Designing a minibinder against a SufE family protein

The target is a SufE family protein, or possibly one domain of it, from Candidatus Karelsulcia muelleri. Its binding site is a largely helical surface that mixes aromatic and aliphatic side chains with several lysines.

Target sequence: MNSHSLIHREKQILHIFSTLKSKKNISKYLIYVGKKINYSPFFLNKNNLLSGCQTKIWLFFFYKKKYLFILSYSDSIIIRALTFFLTKIYSNNLPLNIINYSSVLLKNKILKSFFSNQKNNALQIIINRIRYQAVKSLI

Starting binder, 67 residues: NILDIVDKIKEAFGLSLLDFFFGINIKTKEDKREFVEFIKDLYGLETDEEVLEHYKKFAKEYKESVQ

In silico complex, binder last:
């Protein structure tokens, strides 16, 4: 049902990045978005903290009517914005649609050349954690 | 005026899509001015009308890309 929405959401995000043209504009955009993201302190606890990342990243998962919802935060403004976009692609979807979706955000030429290997690894860890959560709901 | 420009952008995009793309909830007059000035800086635009035209083009390109 919602597989079109994941593809649709990612196309929207990639289109925005394609209009930015430069690393400077990408940074300005990510900083602007990251500064606007606020979450309740109740979600910022050690149980939600993602392991294996140098930057602190929190993911919080909950279900409504079998749809998986994802909230995120990070102490790095740029990572906070990137994590926000990843969660927006996947959040509010059926677990099966999440598991079957292969995001190309990390493979995009503009973003790949912009981010360090450490940032790309963090984003891959986030995607793997989201998929793990969706798999758990099907077991 | 500025309220008209942001509202026309939201009409072309849809309100939820604008919040989704820019990660902000643009409700107050101050938020709308902040957004428009940020877009001017980001894309090298000088007038509110240029911002509106930018987003009309963006919305058209987006609709074509998802068909």
């Amino acid at each position: 049902m919602n597989s079109h929405s994941l593809i649709h959401r990612e196309k929207q995000i990639l289109h925005i990045f394609s209009t930015l043209k430069s690393k400077k504009n990408i940074s300005k955009y990510l900083i602007y978005v990251g500064k606007k993201i606020n979450y309740s302190p109740f979600f910022l606890n050690k149980n939600n903290l993602l392991s294996g990342c140098q930057t602190k990243i929190w993911l919080f998962f909950f279900y409504k009517k079998k749809y998986l919802f994802i909230l995120s935060y990070s102490d790095s403004i740029i990572i906070r914005a990137l994590t926000f976009f990843l969660t927006k692609i996947y959040s509010n979807n059926l677990p099966l649609n999440i598991i079957n979706y292969s995001s190309v955000l990390l493979k995009n030429k503009i973003l790949k050349s912009f981010f360090s290997n450490q940032k790309n690894n963090a984003l891959q860890i986030i995607i793997n954690r989201i998929r793990y959560q969706a798999v758990k709901s099907l077991i | 005026n500025i309220l008209d420009i942001v509202d026309k952008i939201k009409e072309a995009f849809g309100l939820s899509l604008l919040d989704f793309f820019f990660g902000i909830n643009i409700k107050t007059k101050e938020d709308k001015r902040e957004f428009v000035e940020f877009i001017k800086d980001l894309y090298g635009l000088e007038t509110d009308e240029e911002v509106l035209e930018h987003y009309k083009k963006f919305a058209k390109e987006y609709k074509e890309s998802v068909q």

Nothing here has been measured; all structures and outcomes are computed. Each mutant is compared with the parent sequence, the best design up to that point. Target residues are labelled as such, and all others belong to the binder.

1. F21->M + D41->E seems to leave predicted affinity intact, and the parent sequence stays. In the loop, M21 still touches target Y29 but trades target Q12 and I16 for F85. In helix 2, E41 barely reaches target K28, with which aspartate forms a salt bridge. Gains elsewhere may offset these losses.

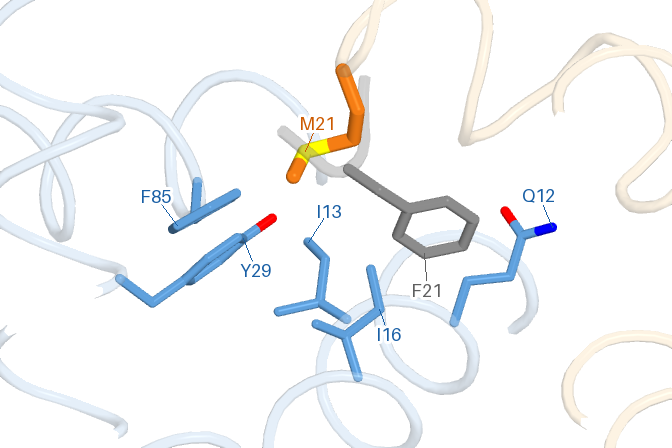
F21->M beside target Q12, I16, Y29 and F85, with the old side chain gray, the new one orange and target residues blue. Here and below, any dashes link polar atoms that lie close in one sampled model; a bond that most other predictions lack is treated as absent in the text.

2. The I24->V + Y62->L variant is predicted to bind better and becomes the parent sequence. The shorter V24 keeps target K36 but releases Y32. In helix 3, L62 gives up target H8 and a hydrogen bond to target Q12, packing against Q12 and H15 instead. That hydrogen bond appears dispensable, though neither mutation can be credited alone.

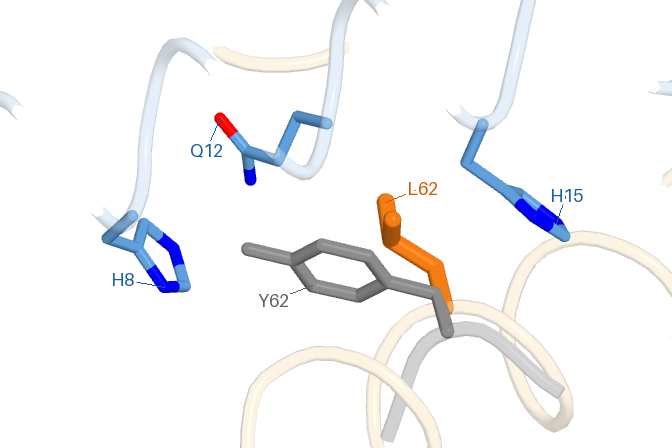
Y62->L beside target H8, Q12 and H15.

3. The L17->I + F38->N + V66->L mutations severely compromise predicted affinity, leaving no reliable pose. In the parent sequence, L17 touches target Q12, V66 touches target H8, and F38 lies against target K28, Y29 and Y32. Polar asparagine may suit that largely aromatic patch poorly.

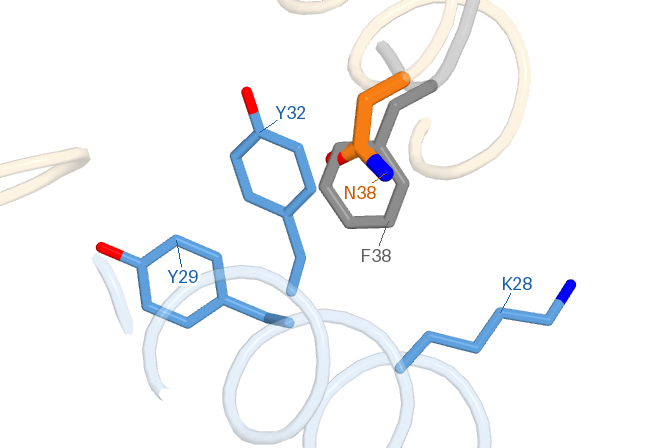
F38->N beside target K28, Y29 and Y32.

4. F22->W + H54->F appears to leave modelled affinity unchanged and is not kept. W22 loses the packing of F22 on target Y32, while position 54 in helix 3 makes no lasting contact either way. The ring at 22 therefore seems to contribute little.

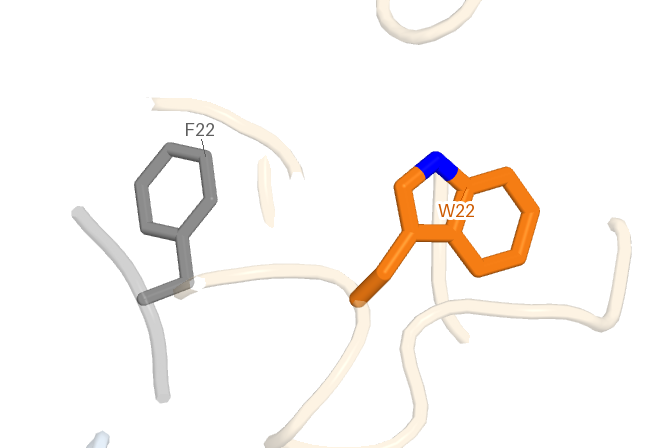
F22->W, with the old binder laid onto the new pose and no target residue near enough to draw.

5. For F21->L + D41->W + V66->D, the prediction is about the same binding, so the parent sequence stands. L21 retains target I16 and the backbone hydrogen bond to target Y29, adding target Q12 and I13. W41 replaces the salt bridge to target K28 with packing, plausibly along the lysine's hydrocarbon stem. D66 only grazes target H8, where valine packs.

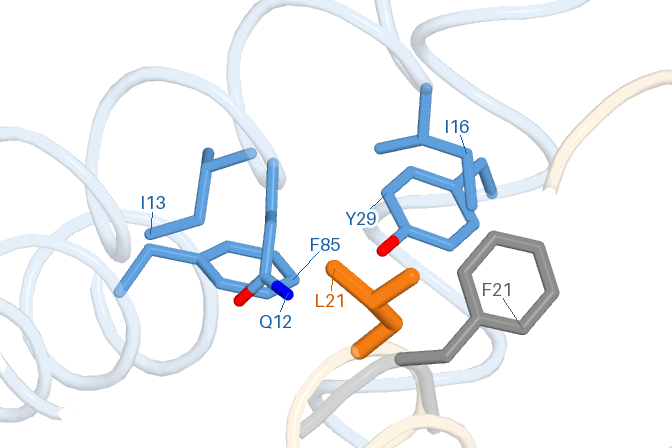
F21->L beside target Q12, I13, I16, Y29 and F85.

6. The F38->S + Y43->K + E61->S mutations sharply reduce predicted affinity, and no dependable complex emerges. E61 hardly touches target H15, so the other changes are likelier causes. Serine removes most of the nonpolar surface at 38, and lysine replaces a tyrosine that packs on target T19 and L20 and hydrogen-bonds to T19.

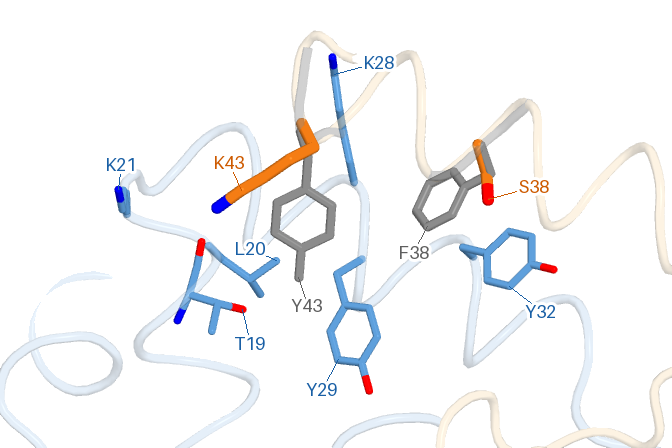
Y43->K and F38->S laid onto the parent pose, near target T19, L20, K28, Y29 and Y32.

7. G23->L + F35->P + F38->L seems to diminish predicted affinity greatly, with no credible pose. G23 only brushes target K36 and F84, and F35 target Y32. Leucine keeps position 38 hydrophobic, but proline may disrupt helix 2, and losing glycine may restrict the loop.

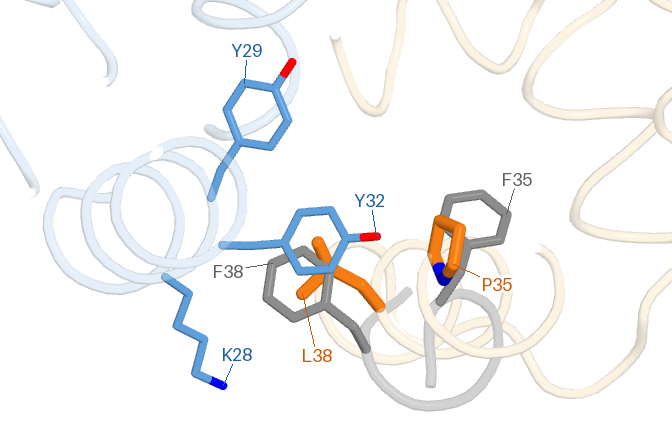
F38->L and F35->P beside target K28, Y29 and Y32.

8. The L42->F + Y43->V variant is expected to bind far worse, and its placement is uncertain. In the parent sequence, L42 fits against target L20, N25 and K28. Phenylalanine may crowd that space, while valine lacks the reach and hydroxyl that Y43 offers target T19.

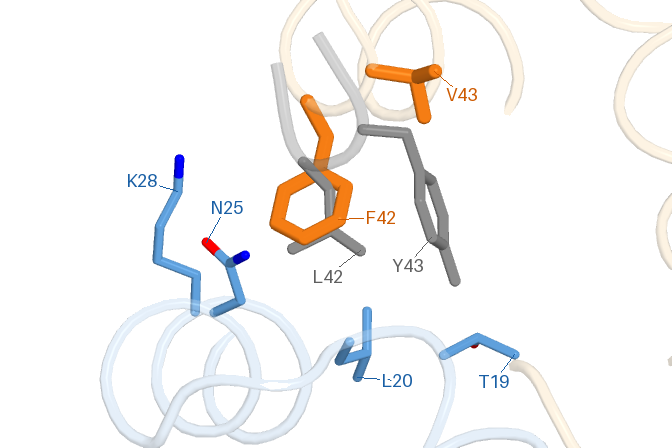
L42->F and Y43->V beside target T19, L20, N25 and K28.

9. The F22->L + F38->S + D41->N mutations strongly compromise computed affinity, again without a trustworthy pose. Mutants 1, 4 and 5 tolerate losing the F22 contact with target Y32 or the D41 salt bridge to target K28. Suspicion thus falls on serine at 38, although it is never tested alone.

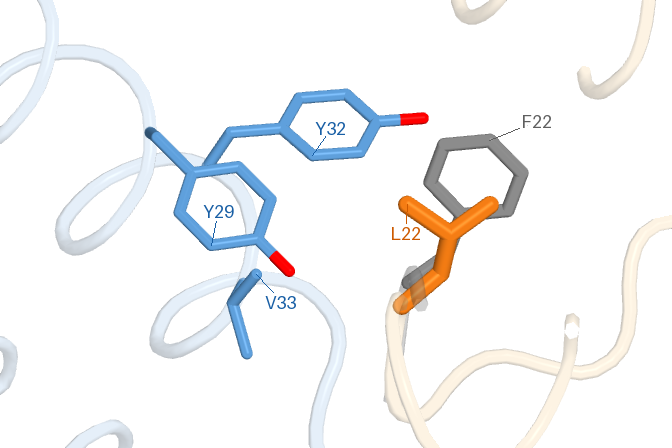
F22->L laid onto the parent pose, near target Y29, Y32 and V33.

10. V24->D + E34->W appears to lower predicted affinity steeply, and the binder finds no settled position. Both original residues engage target K36, V24 by packing and E34 from helix 2 by a salt bridge. Aspartate could in principle pair with the lysine, but apparently cannot replace that arrangement.

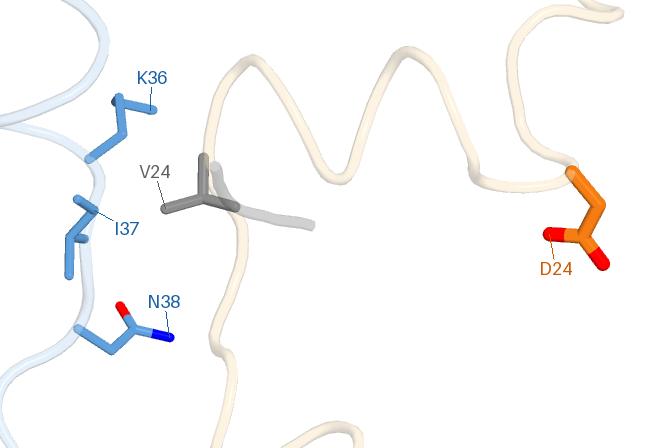
V24->D laid onto the parent pose, near target K36, I37 and N38.

11. The S16->P + F22->D variant is predicted to bind better and becomes the parent sequence. P16 grazes target S3, H8 and Q12, where serine makes no lasting contact, and D22 lets go of target Y32. The pose shifts: F21 leaves target I16 and Y29, the G23 backbone hydrogen-bonds to target N38, and L42 reaches target Y29. The benefit may come from a reshaped loop.

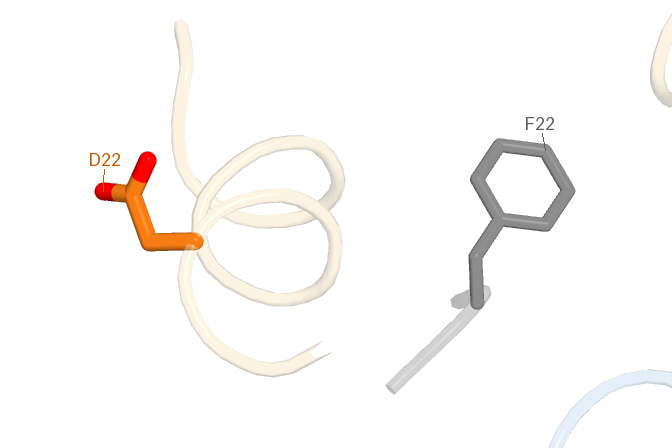
F22->D, with the old binder laid onto the new pose and no target residue near enough to draw.

12. The D22->W + Y43->K mutations greatly weaken predicted affinity, leaving no convincing pose. D22 has no steady target contact to lose, whereas Y43 holds target T19 and L20. The missing tyrosine is the simpler explanation, though tryptophan could also disturb the loop.

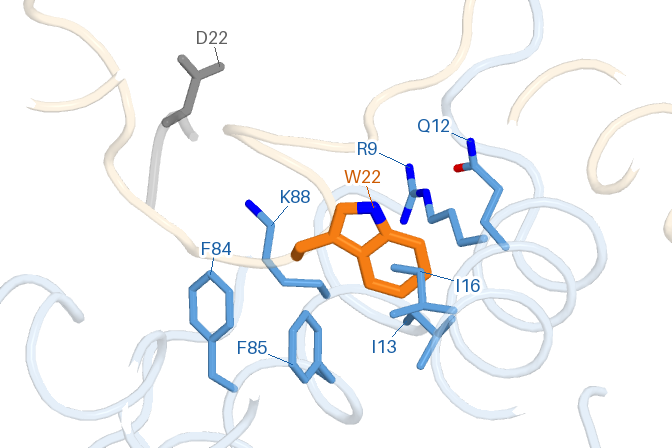
D22->W laid onto the parent pose, near target Q12, I13, I16, F84, F85 and K88.

13. F20->D + F38->V seems to enhance predicted affinity, giving a new parent sequence. D20 releases target F85, and L15 takes up that surface. V38 keeps target Y32 but not K28 or Y29; I26 joins it on Y32, and the A12 backbone hydrogen-bonds to target Q12. In this setting position 38 needs no ring, perhaps because other hydrophobic residues share the work.

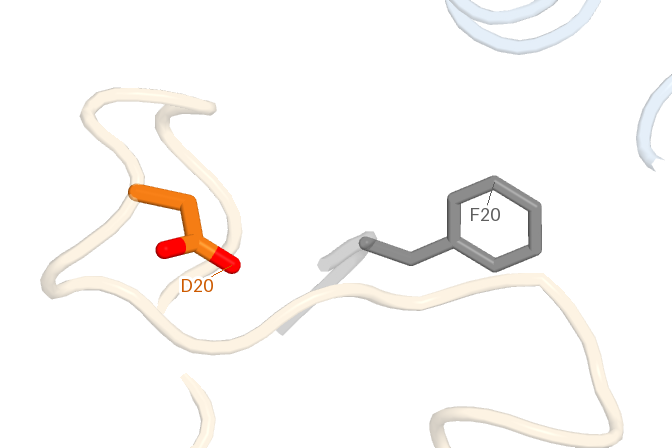
F20->D, with the old binder laid onto the new pose and no target residue near enough to draw.

14. For F21->L + F58->V, the prediction is far weaker binding. F21 now rests on target strand residues F62 and L71, which leucine fails to hold, although it is tolerated in the earlier pose of mutant 5. In helix 3, F58 covers target H15, I16 and T19, whereas valine barely reaches H15 and I16. Both replacements may be too small.

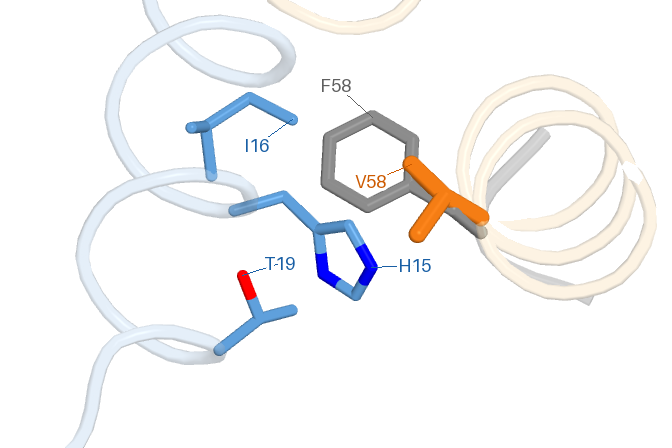
F58->V beside target H15, I16 and T19.

15. The D22->W + Y43->K mutations, applied to the current parent sequence, severely compromise predicted affinity. D22 has by now formed a salt bridge with target K88, which W22 exchanges for packing on target L71. K43 still hydrogen-bonds to target T19 but loses the packing on T19 and L20, suggesting that the tyrosine ring matters as well as its hydroxyl.

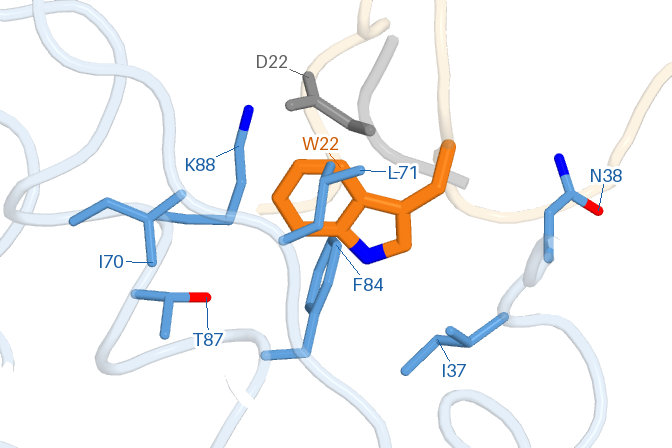
D22->W beside target N38, L71, F84 and K88.

16. E34->A + E61->G appears to diminish modelled affinity greatly. Alanine forfeits both the salt bridge to target K36 and packing on target Y32. Glycine scarcely touches target H15, against which E61 packs, and may also loosen helix 3. The D22 salt bridge to target K88 disappears too.

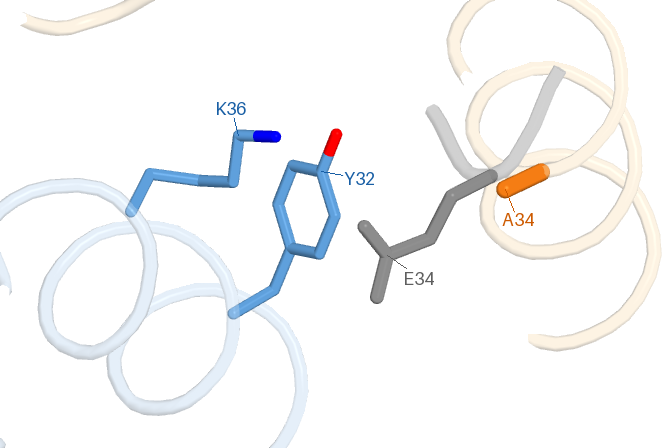
E34->A beside target Y32 and K36.

17. The K10->R + L62->F + V66->L variant is predicted to bind better and is kept. Position 10 in helix 1 stays clear of the target. F62 retains target H8, Q12 and H15 and adds K11, while L66 keeps target K11 but leaves H8. The broader ring plausibly covers this helix face more fully, though its effect is not isolated.

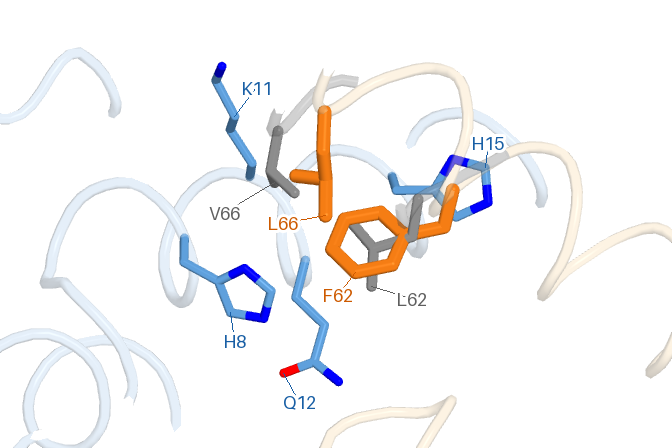
L62->F and V66->L beside target H8, K11, Q12 and H15.

Mutant 17 is the best design overall, with a confidently modelled interface and far better predicted binding than the start. It accumulates the mutations of mutants 2, 11, 13 and 17.

Final sequence: NILDIVDKIREAFGLPLLDDFDGVNIKTKEDKREFVEVIKDLYGLETDEEVLEHYKKFAKEFKESLQ

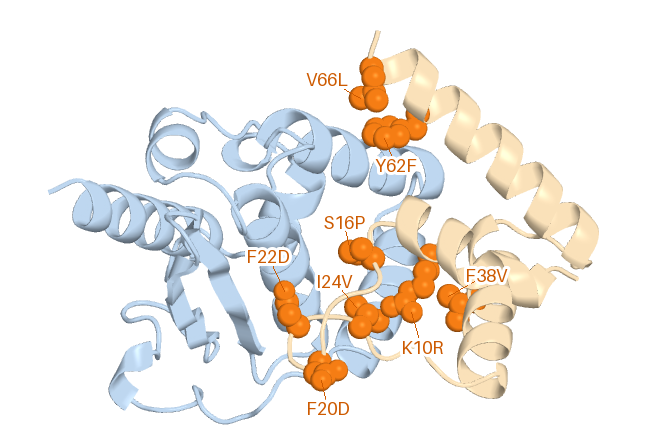
The final complex, with the target pale blue, the binder pale orange and side chains that differ from the start as orange spheres.

Because mutations always come in groups, the preference at any single position is an inference. The predictions favor aromatic side chains along the target helix running from H8 to L20: F62 over target H8, K11, Q12 and H15, F58 over target H15, I16 and T19, and Y43 against target T19 and L20. Leucine suits position 42, between target L20, N25, K28 and Y29. Target Y32 takes a hydrophobic cluster of I26, F35 and V38, while in the final pose F21 lies on target F62 and L71, and L15 on target V33 and F85.

The predictions also favor acidic partners for the target's lysines: E34 and D31 for target K36, D22 for target K88 and, less critically, D41 for target K28. Loop positions 20 and 22 need no aromatic ring. They disfavor combinations that replace Y43 or E34, shrink F21 and F58 together, put a small polar residue at 38, or introduce proline or glycine into the contacting helices.